Scientist: Here is the target, a TNT domain-containing protein from Streptomyces: MLRGYRPEGPTSRYWFLGCYWQTNPQKDPAQQIGGWWYPDNNGFVLRDGRPVERPLTLRKGQLIDLFGRGDSGQFLAPKGTPYAKRAIPPSNLDEYNTADPPYNYHLYEVTAAFVVEAGPARAWFNQPGLGTQYFTSTAVGDLKAQGKLKEITGT

And here is the starting design, a 65-residue minibinder: QLTIAELEAEIERIVGGNPRAREFYREFREPLGRGNYAEQDKRRIIQRFLNLLQRPEFAREFQNQ

Where do they meet?

Colleague: At a site rich in aromatic residues. The binder's second, third and fourth helices cover a helical stretch of the target carrying Tyr14, Trp15, Cys19 and Tyr20, and the binder also reaches target loops bearing Trp37, Asp40, Arg122 and Trp124. Every structure and binding change here is a computer prediction, not a measurement.

Scientist: Would you expect A38Y, R48W and F49W together to destabilise the complex?

Colleague: Yes, it is likely destabilised, and the mutant's pose is uncertain. In the parent sequence, loop residue Ala38 touches target Leu46. On helix 3, Arg48 hydrogen-bonds to the target backbone at Cys19 and Trp21, while Phe49 rests on target Trp15 and Cys19. The bulky rings may not fit, but I can't single one out.

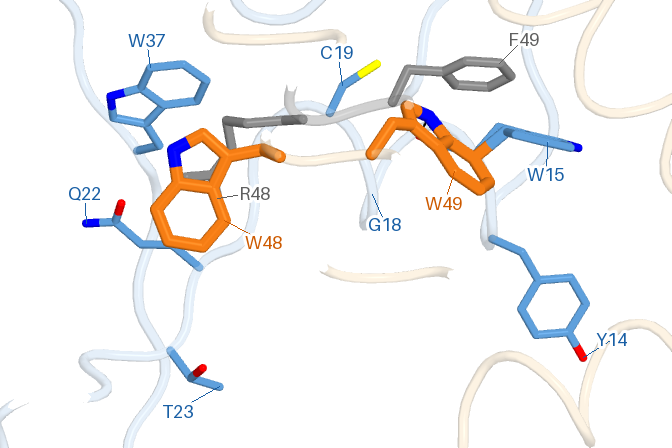
R48W and F49W near target Trp15, Cys19 and Trp37, with old side chains gray, new ones orange and target residues blue. These views use one predicted model apiece and draw its polar contacts as dashes; the text goes by what most predictions agree on, which may be fewer bonds.

Scientist: Before I put I45M on the order sheet, does it hurt binding?

Colleague: Yes, predicted binding suffers, and no reliable pose emerges. Ile45, on binder helix 3, sits among target Tyr20, Trp37 and Trp124. Methionine is also hydrophobic, but longer and more flexible, so this aromatic pocket may prefer isoleucine's compact, branched shape.

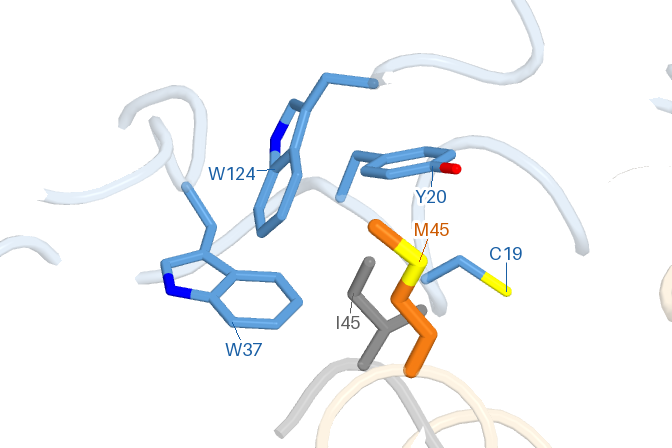
I45M beside target Tyr20, Trp37 and Trp124.

Scientist: After R48T, does the binder hold the target more or less avidly?

Colleague: Less avidly, the prediction suggests, with the placement in doubt. Binder Arg48 lies against target Cys19 and Trp37 as well as making its backbone hydrogen bonds. Threonine is probably too short to do either job.

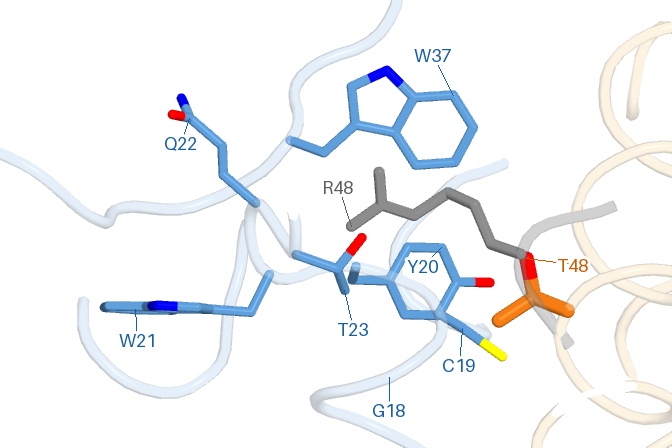
R48T beside target Cys19, Trp21 and Trp37.

Scientist: Do R44Q, R48M and F62H make the association less stable?

Colleague: Yes, it is predicted to be less stable, again without a trustworthy pose. Arg44, on binder helix 3, forms a salt bridge with target Asp40, which needs a charge that glutamine lacks. Methionine cannot donate Arg48's hydrogen bonds, and binder Phe62, on helix 4, normally touches target Tyr14. Any of these could matter, so the parent sequence stays.

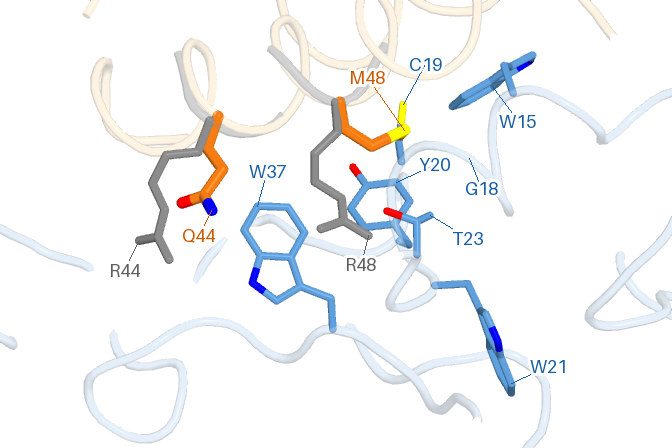
R48M and R44Q near target Cys19, Trp21 and Trp37, with the mutant laid onto the earlier design's pose.

Scientist: Hypothetically, would L52T, E57R and F62H make this binder worse or better?

Colleague: Neither, by prediction. At the binder's position 52, on helix 3, threonine keeps leucine's contacts with target Trp15 and Gly18 but loses Tyr14. His62 also lets go of Tyr14, and residue 57 only grazes it either way. That edge seems tolerant, which hints that the arginine replacements mattered more in the previous mutant. These replacements aren't kept.

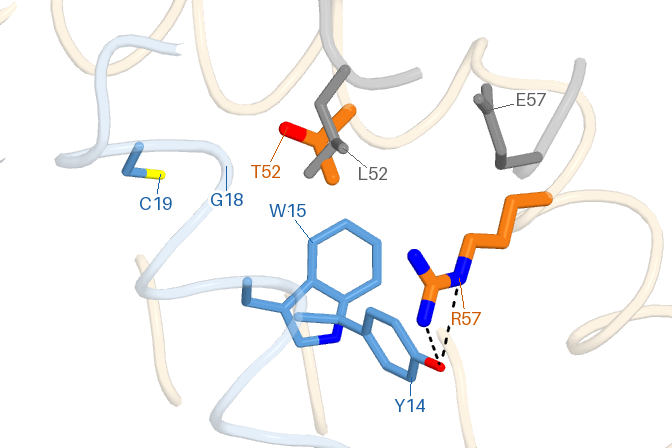
L52T and E57R near target Tyr14, Trp15 and Gly18.

Scientist: Would you expect G35Y to destabilise the complex?

Colleague: No, the complex is likely stabilised, and by a lot. Gly35, in the binder loop after helix 2, has no lasting contact with the target. Tyrosine lies against target Asn126, Gln127 and Pro128, and binder Tyr37 gains a hydrogen bond to target Tyr20. The ring probably covers unused surface and may settle the loop too. This becomes the parent sequence.

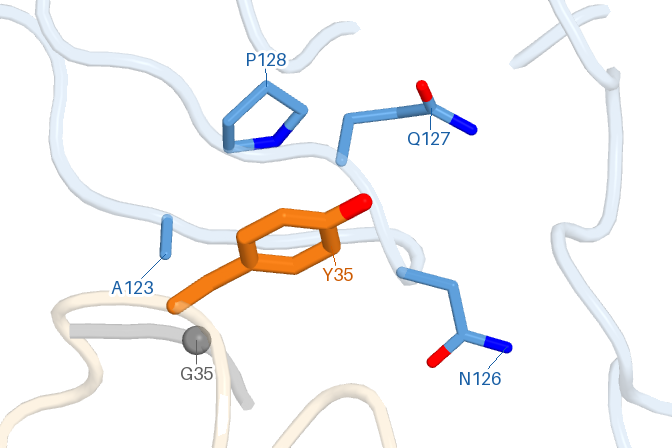
G35Y beside target Asn126, Gln127 and Pro128.

Scientist: Before I order D41Y, R55V and F58M, do they hurt binding?

Colleague: Yes, predicted binding suffers badly. Asp41, on binder helix 3, pairs with target Arg122. Tyrosine touches more of the target and hydrogen-bonds to its Asp40, but the Arg122 salt bridge disappears, as does the one from binder Arg44 to target Asp40. Binder Val55 loses a faint contact with target Tyr14, while Met58 touches Tyr14 and Trp15. I suspect the lost charge pairs outweigh the added packing, though no replacement is isolated.

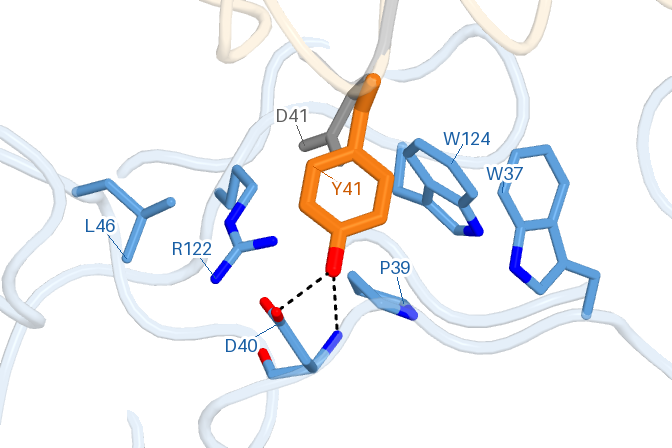
D41Y among target Trp37, Asp40, Arg122 and Trp124.

Scientist: With E27D, P31S and A38M, is binding more or less avid?

Colleague: More avid, according to the prediction. On binder helix 2, Glu27 only brushes target Pro10 and Thr11, whereas Asp27 rests on Thr11 and hydrogen-bonds to Trp15. Ser31 trades proline's packing on target Pro10 and Asn126 for contact with Trp15 and a hydrogen bond to Asn126. In the binder loop, Met38 reaches target Val45, Leu46 and Arg122, where alanine hardly reaches Leu46. Some packing is lost elsewhere, and the credit can't be divided, but all three join the parent sequence.

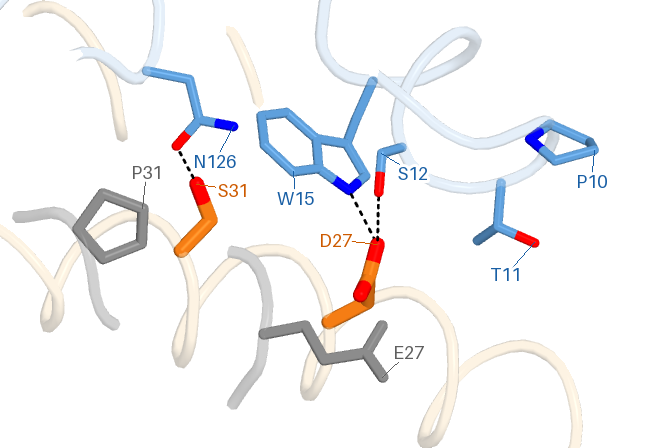
E27D and P31S near target Thr11, Trp15 and Asn126.

Scientist: Do M38N, D41K and F58Y make the association less stable?

Colleague: Yes, far less stable in the model, which cannot place the binder with confidence. Lys41 would put a positive charge where binder Asp41 pairs with target Arg122, and Asn38 is shorter and more polar than the methionine lying on target Val45 and Leu46. Both are plausible causes. Binder Phe58, on helix 4, only skims target Tyr14, so its part is unclear.

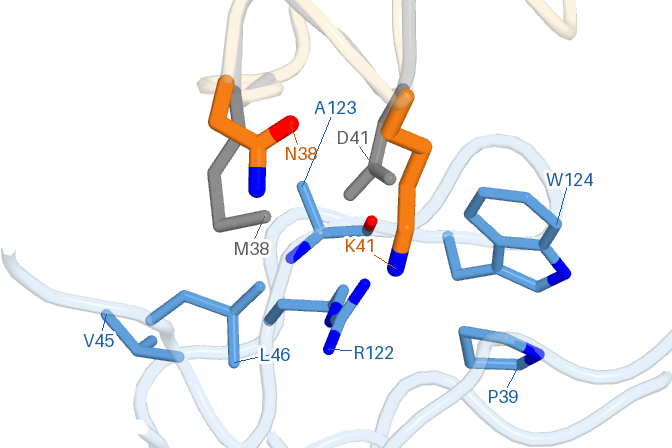
M38N and D41K near target Val45, Leu46 and Arg122, with the mutant laid onto the earlier design's pose.

Scientist: Hypothetically, would R44L, I45S and E57V make it worse or better?

Colleague: Much worse, by prediction, with no dependable pose. Leucine cannot maintain binder Arg44's salt bridge to target Asp40. Serine is small and polar for the space that binder Ile45 now fills between target Cys19, Tyr20 and Trp124. Binder Glu57 is peripheral, so I suspect the first two.

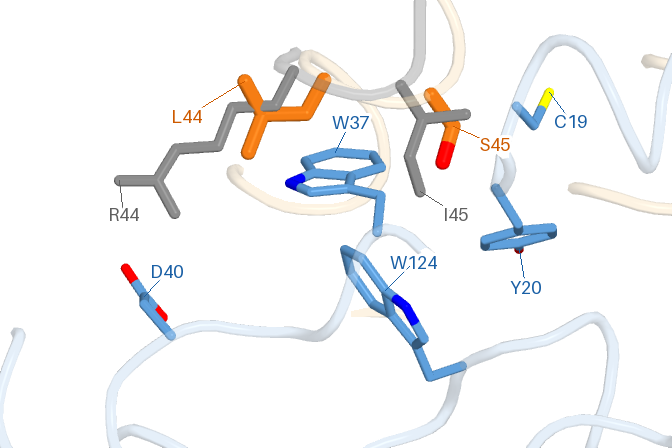
I45S and R44L near target Tyr20, Trp37, Asp40 and Trp124.

Scientist: Would you expect F49N to destabilise the complex?

Colleague: Yes, it is likely destabilised severely. Binder Phe49 covers target Trp15 and Cys19, while asparagine touches only Trp15. Binder Phe24 also loses target Tyr14, and Asp27 loses its hydrogen bond to Trp15. New packing elsewhere apparently cannot make up for putting a polar amide in this hydrophobic patch.

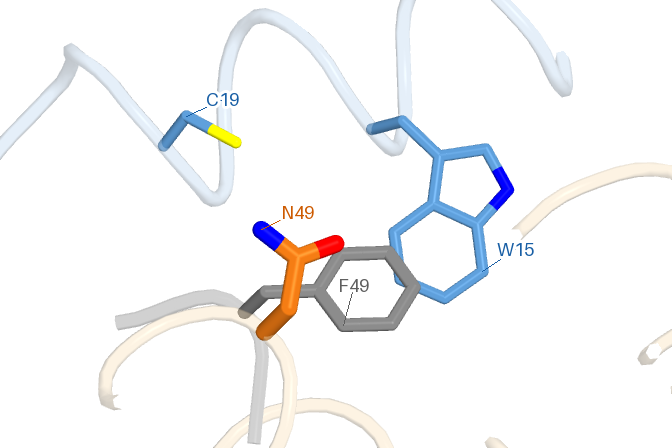
F49N beside target Trp15 and Cys19.

Scientist: Before I add I45Y to the order, does it hurt binding?

Colleague: Yes, predicted binding falls sharply, and the pose is unresolved. Tyrosine is probably too large for the gap between target Cys19, Tyr20 and Trp124. Taken with the methionine and serine mutants, this suggests that binder position 45 needs a close match of shape as well as hydrophobicity.

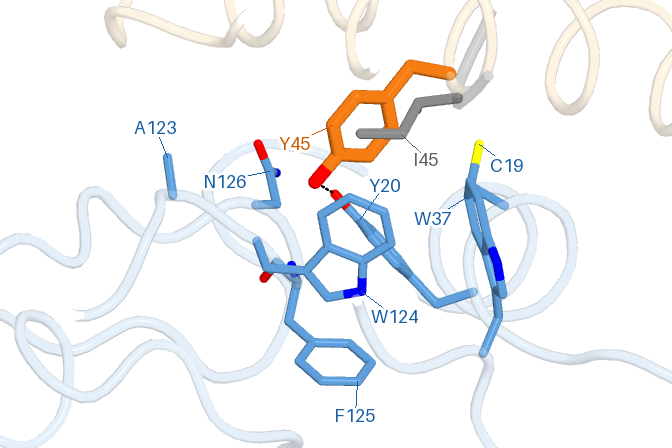
I45Y among target Cys19, Tyr20, Trp37 and Trp124.

Scientist: After E23A, I46T and E61R, does it bind more or less avidly?

Colleague: More avidly, the model suggests. Arg61, on binder helix 4, lies against target Tyr14, where glutamate makes no lasting contact, and arginine's long side chain suits an aromatic face. Binder Tyr37 regains target Trp124, although Asp27 leaves target Thr11. Binder positions 23 and 46 stay off the target, but could act indirectly, so Arg61 can't take sole credit. The parent sequence takes all three.

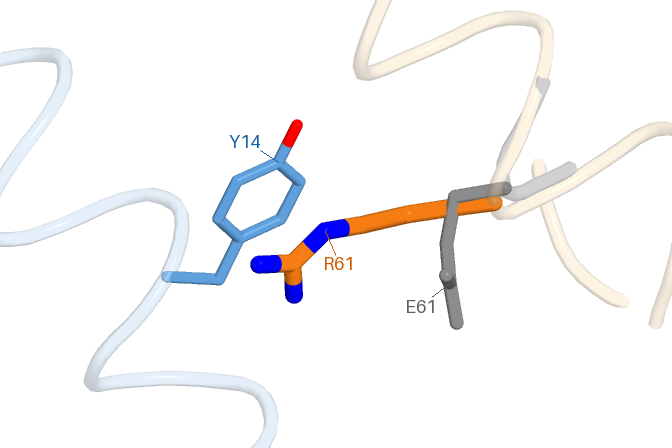
E61R beside target Tyr14.

Scientist: Do Y35E, L52M and E57K make the association less stable?

Colleague: Yes, the computed association weakens. Binder Glu35 still touches target Asn126, Gln127 and Pro128, Met52 keeps leucine's partners, and Lys57 loses only a glancing contact with target Tyr14. Binder Asp27 swaps a hydrogen bond to target Ser12 for a salt bridge with Arg13. The contacts don't explain much, though glutamate may cover the target loop less well than a ring.

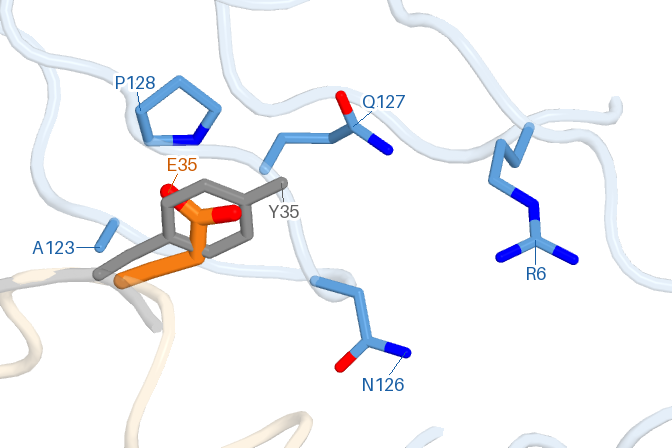
Y35E beside target Asn126, Gln127 and Pro128.

Scientist: Hypothetically, would Y37A make it worse or better?

Colleague: Worse, in the prediction. From the binder loop, Tyr37 packs against target Ala123 and Trp124 and hydrogen-bonds to Tyr20 and the Asn126 backbone. Alanine just brushes Ala123. Binder Ser31 also loses its hydrogen bond to target Asn126, and Met38 slips off target Val45, so the tyrosine seems to brace its neighbours.

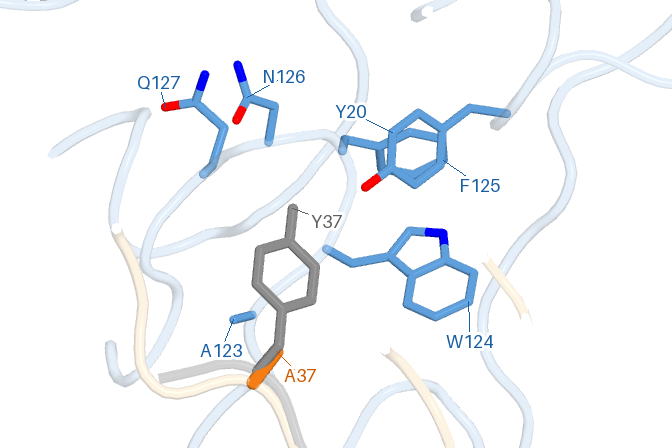
Y37A near target Tyr20, Ala123, Trp124 and Asn126.

Scientist: Would you expect F28L to destabilise the complex?

Colleague: Yes, it is likely destabilised a great deal. Phe28, on binder helix 2, spans target Trp15 and Cys19, but leucine reaches only Trp15. Binder Asp27 loses its hydrogen bonds to target Ser12 and Trp15, and binder Leu52 comes off Trp15. The full ring appears to hold this region together.

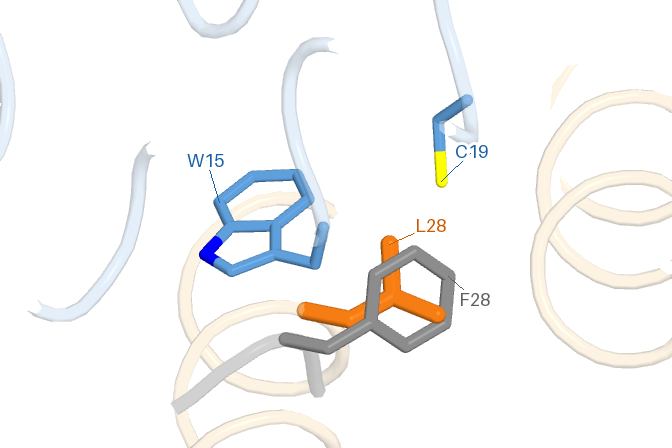
F28L beside target Trp15 and Cys19.

Scientist: Before I order F24W, S31T and R34Q, do they hurt binding?

Colleague: Yes, predicted binding suffers. All three are on binder helix 2. Phe24 touches target Thr11, Tyr14 and Trp15, whereas the larger tryptophan keeps only Tyr14. Thr31 stays against target Asn126 without serine's hydrogen bond, and binder Asp27 loses its bond to target Ser12. Gln34 removes a positive charge near target Arg6, but any relief is apparently outweighed.

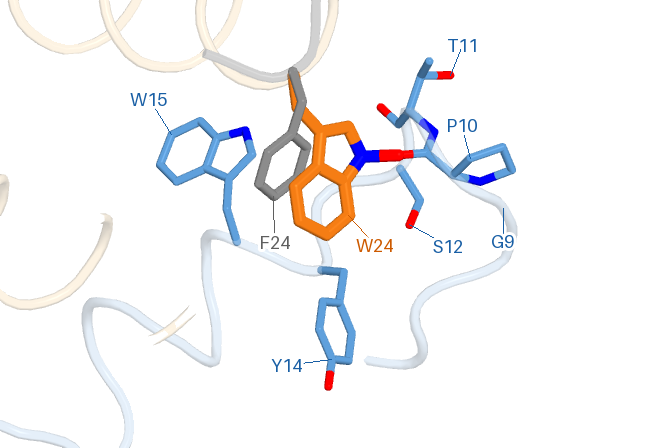
F24W near target Thr11, Tyr14 and Trp15.

Scientist: After F58I, does it bind more or less avidly?

Colleague: Less avidly, the prediction says. Binder Ile58 makes firmer contact with target Tyr14 than phenylalanine does, yet binder Leu52 loses Tyr14 and Asp27 shifts from target Ser12 to Arg13. Phe58 may support the binder's own packing, but the contacts leave that open.

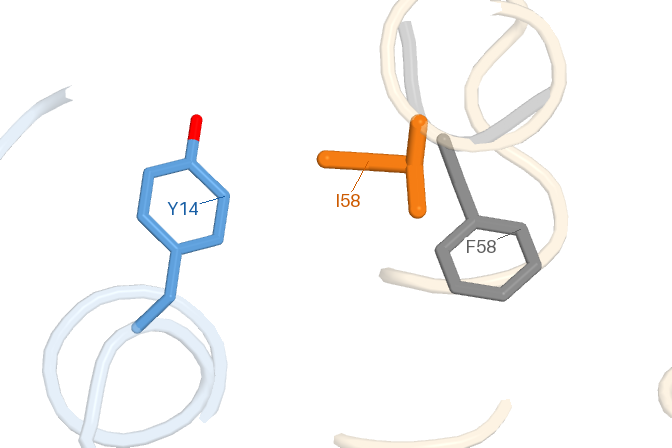
F58I beside target Tyr14.

Scientist: Which design comes out best overall?

Colleague: The one carrying E23A, E27D, P31S, G35Y, A38M, I46T and E61R. It has a confidently modelled interface and is predicted to bind far better than the starting design.

Its sequence is: QLTIAELEAEIERIVGGNPRARAFYRDFRESLGRYNYMEQDKRRITQRFLNLLQRPEFARRFQNQ

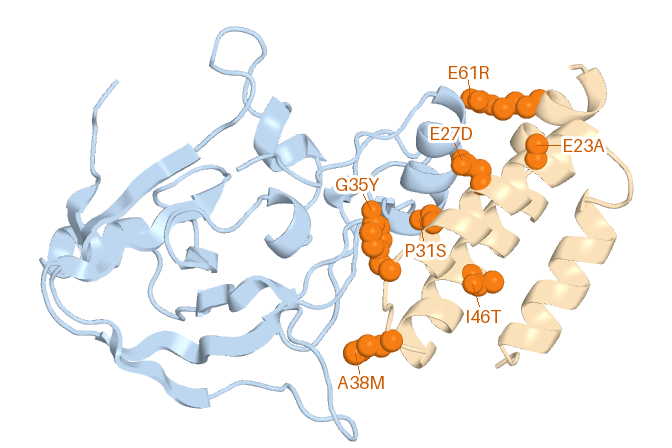
The whole final complex, with the target pale blue, the binder pale orange and side chains that differ from the start as orange spheres.

Scientist: So what does this target want from a binder?

Colleague: The predictions favor phenylalanines at binder positions 28 and 49 over target Trp15 and Cys19, and a compact isoleucine at 45 against target Tyr20 and Trp124. They favor Arg48 for bonding to the target backbone, and appear to favor Asp41 and Arg44 opposite target Arg122 and Asp40. In the binder loop, they favor tyrosines at 35 and 37, along the target stretch from Ala123 to Pro128.

Short polar side chains at binder positions 27 and 31, a long hydrophobic one at 38 and arginine at 61 also belong to the favored design, though each arrives with other replacements. The edge near target Tyr14 tolerates some change, but binder Phe58 is best retained. Avoid shrinking the central phenylalanines, reshaping Ile45, shortening Arg48, or trading the salt bridges for extra packing.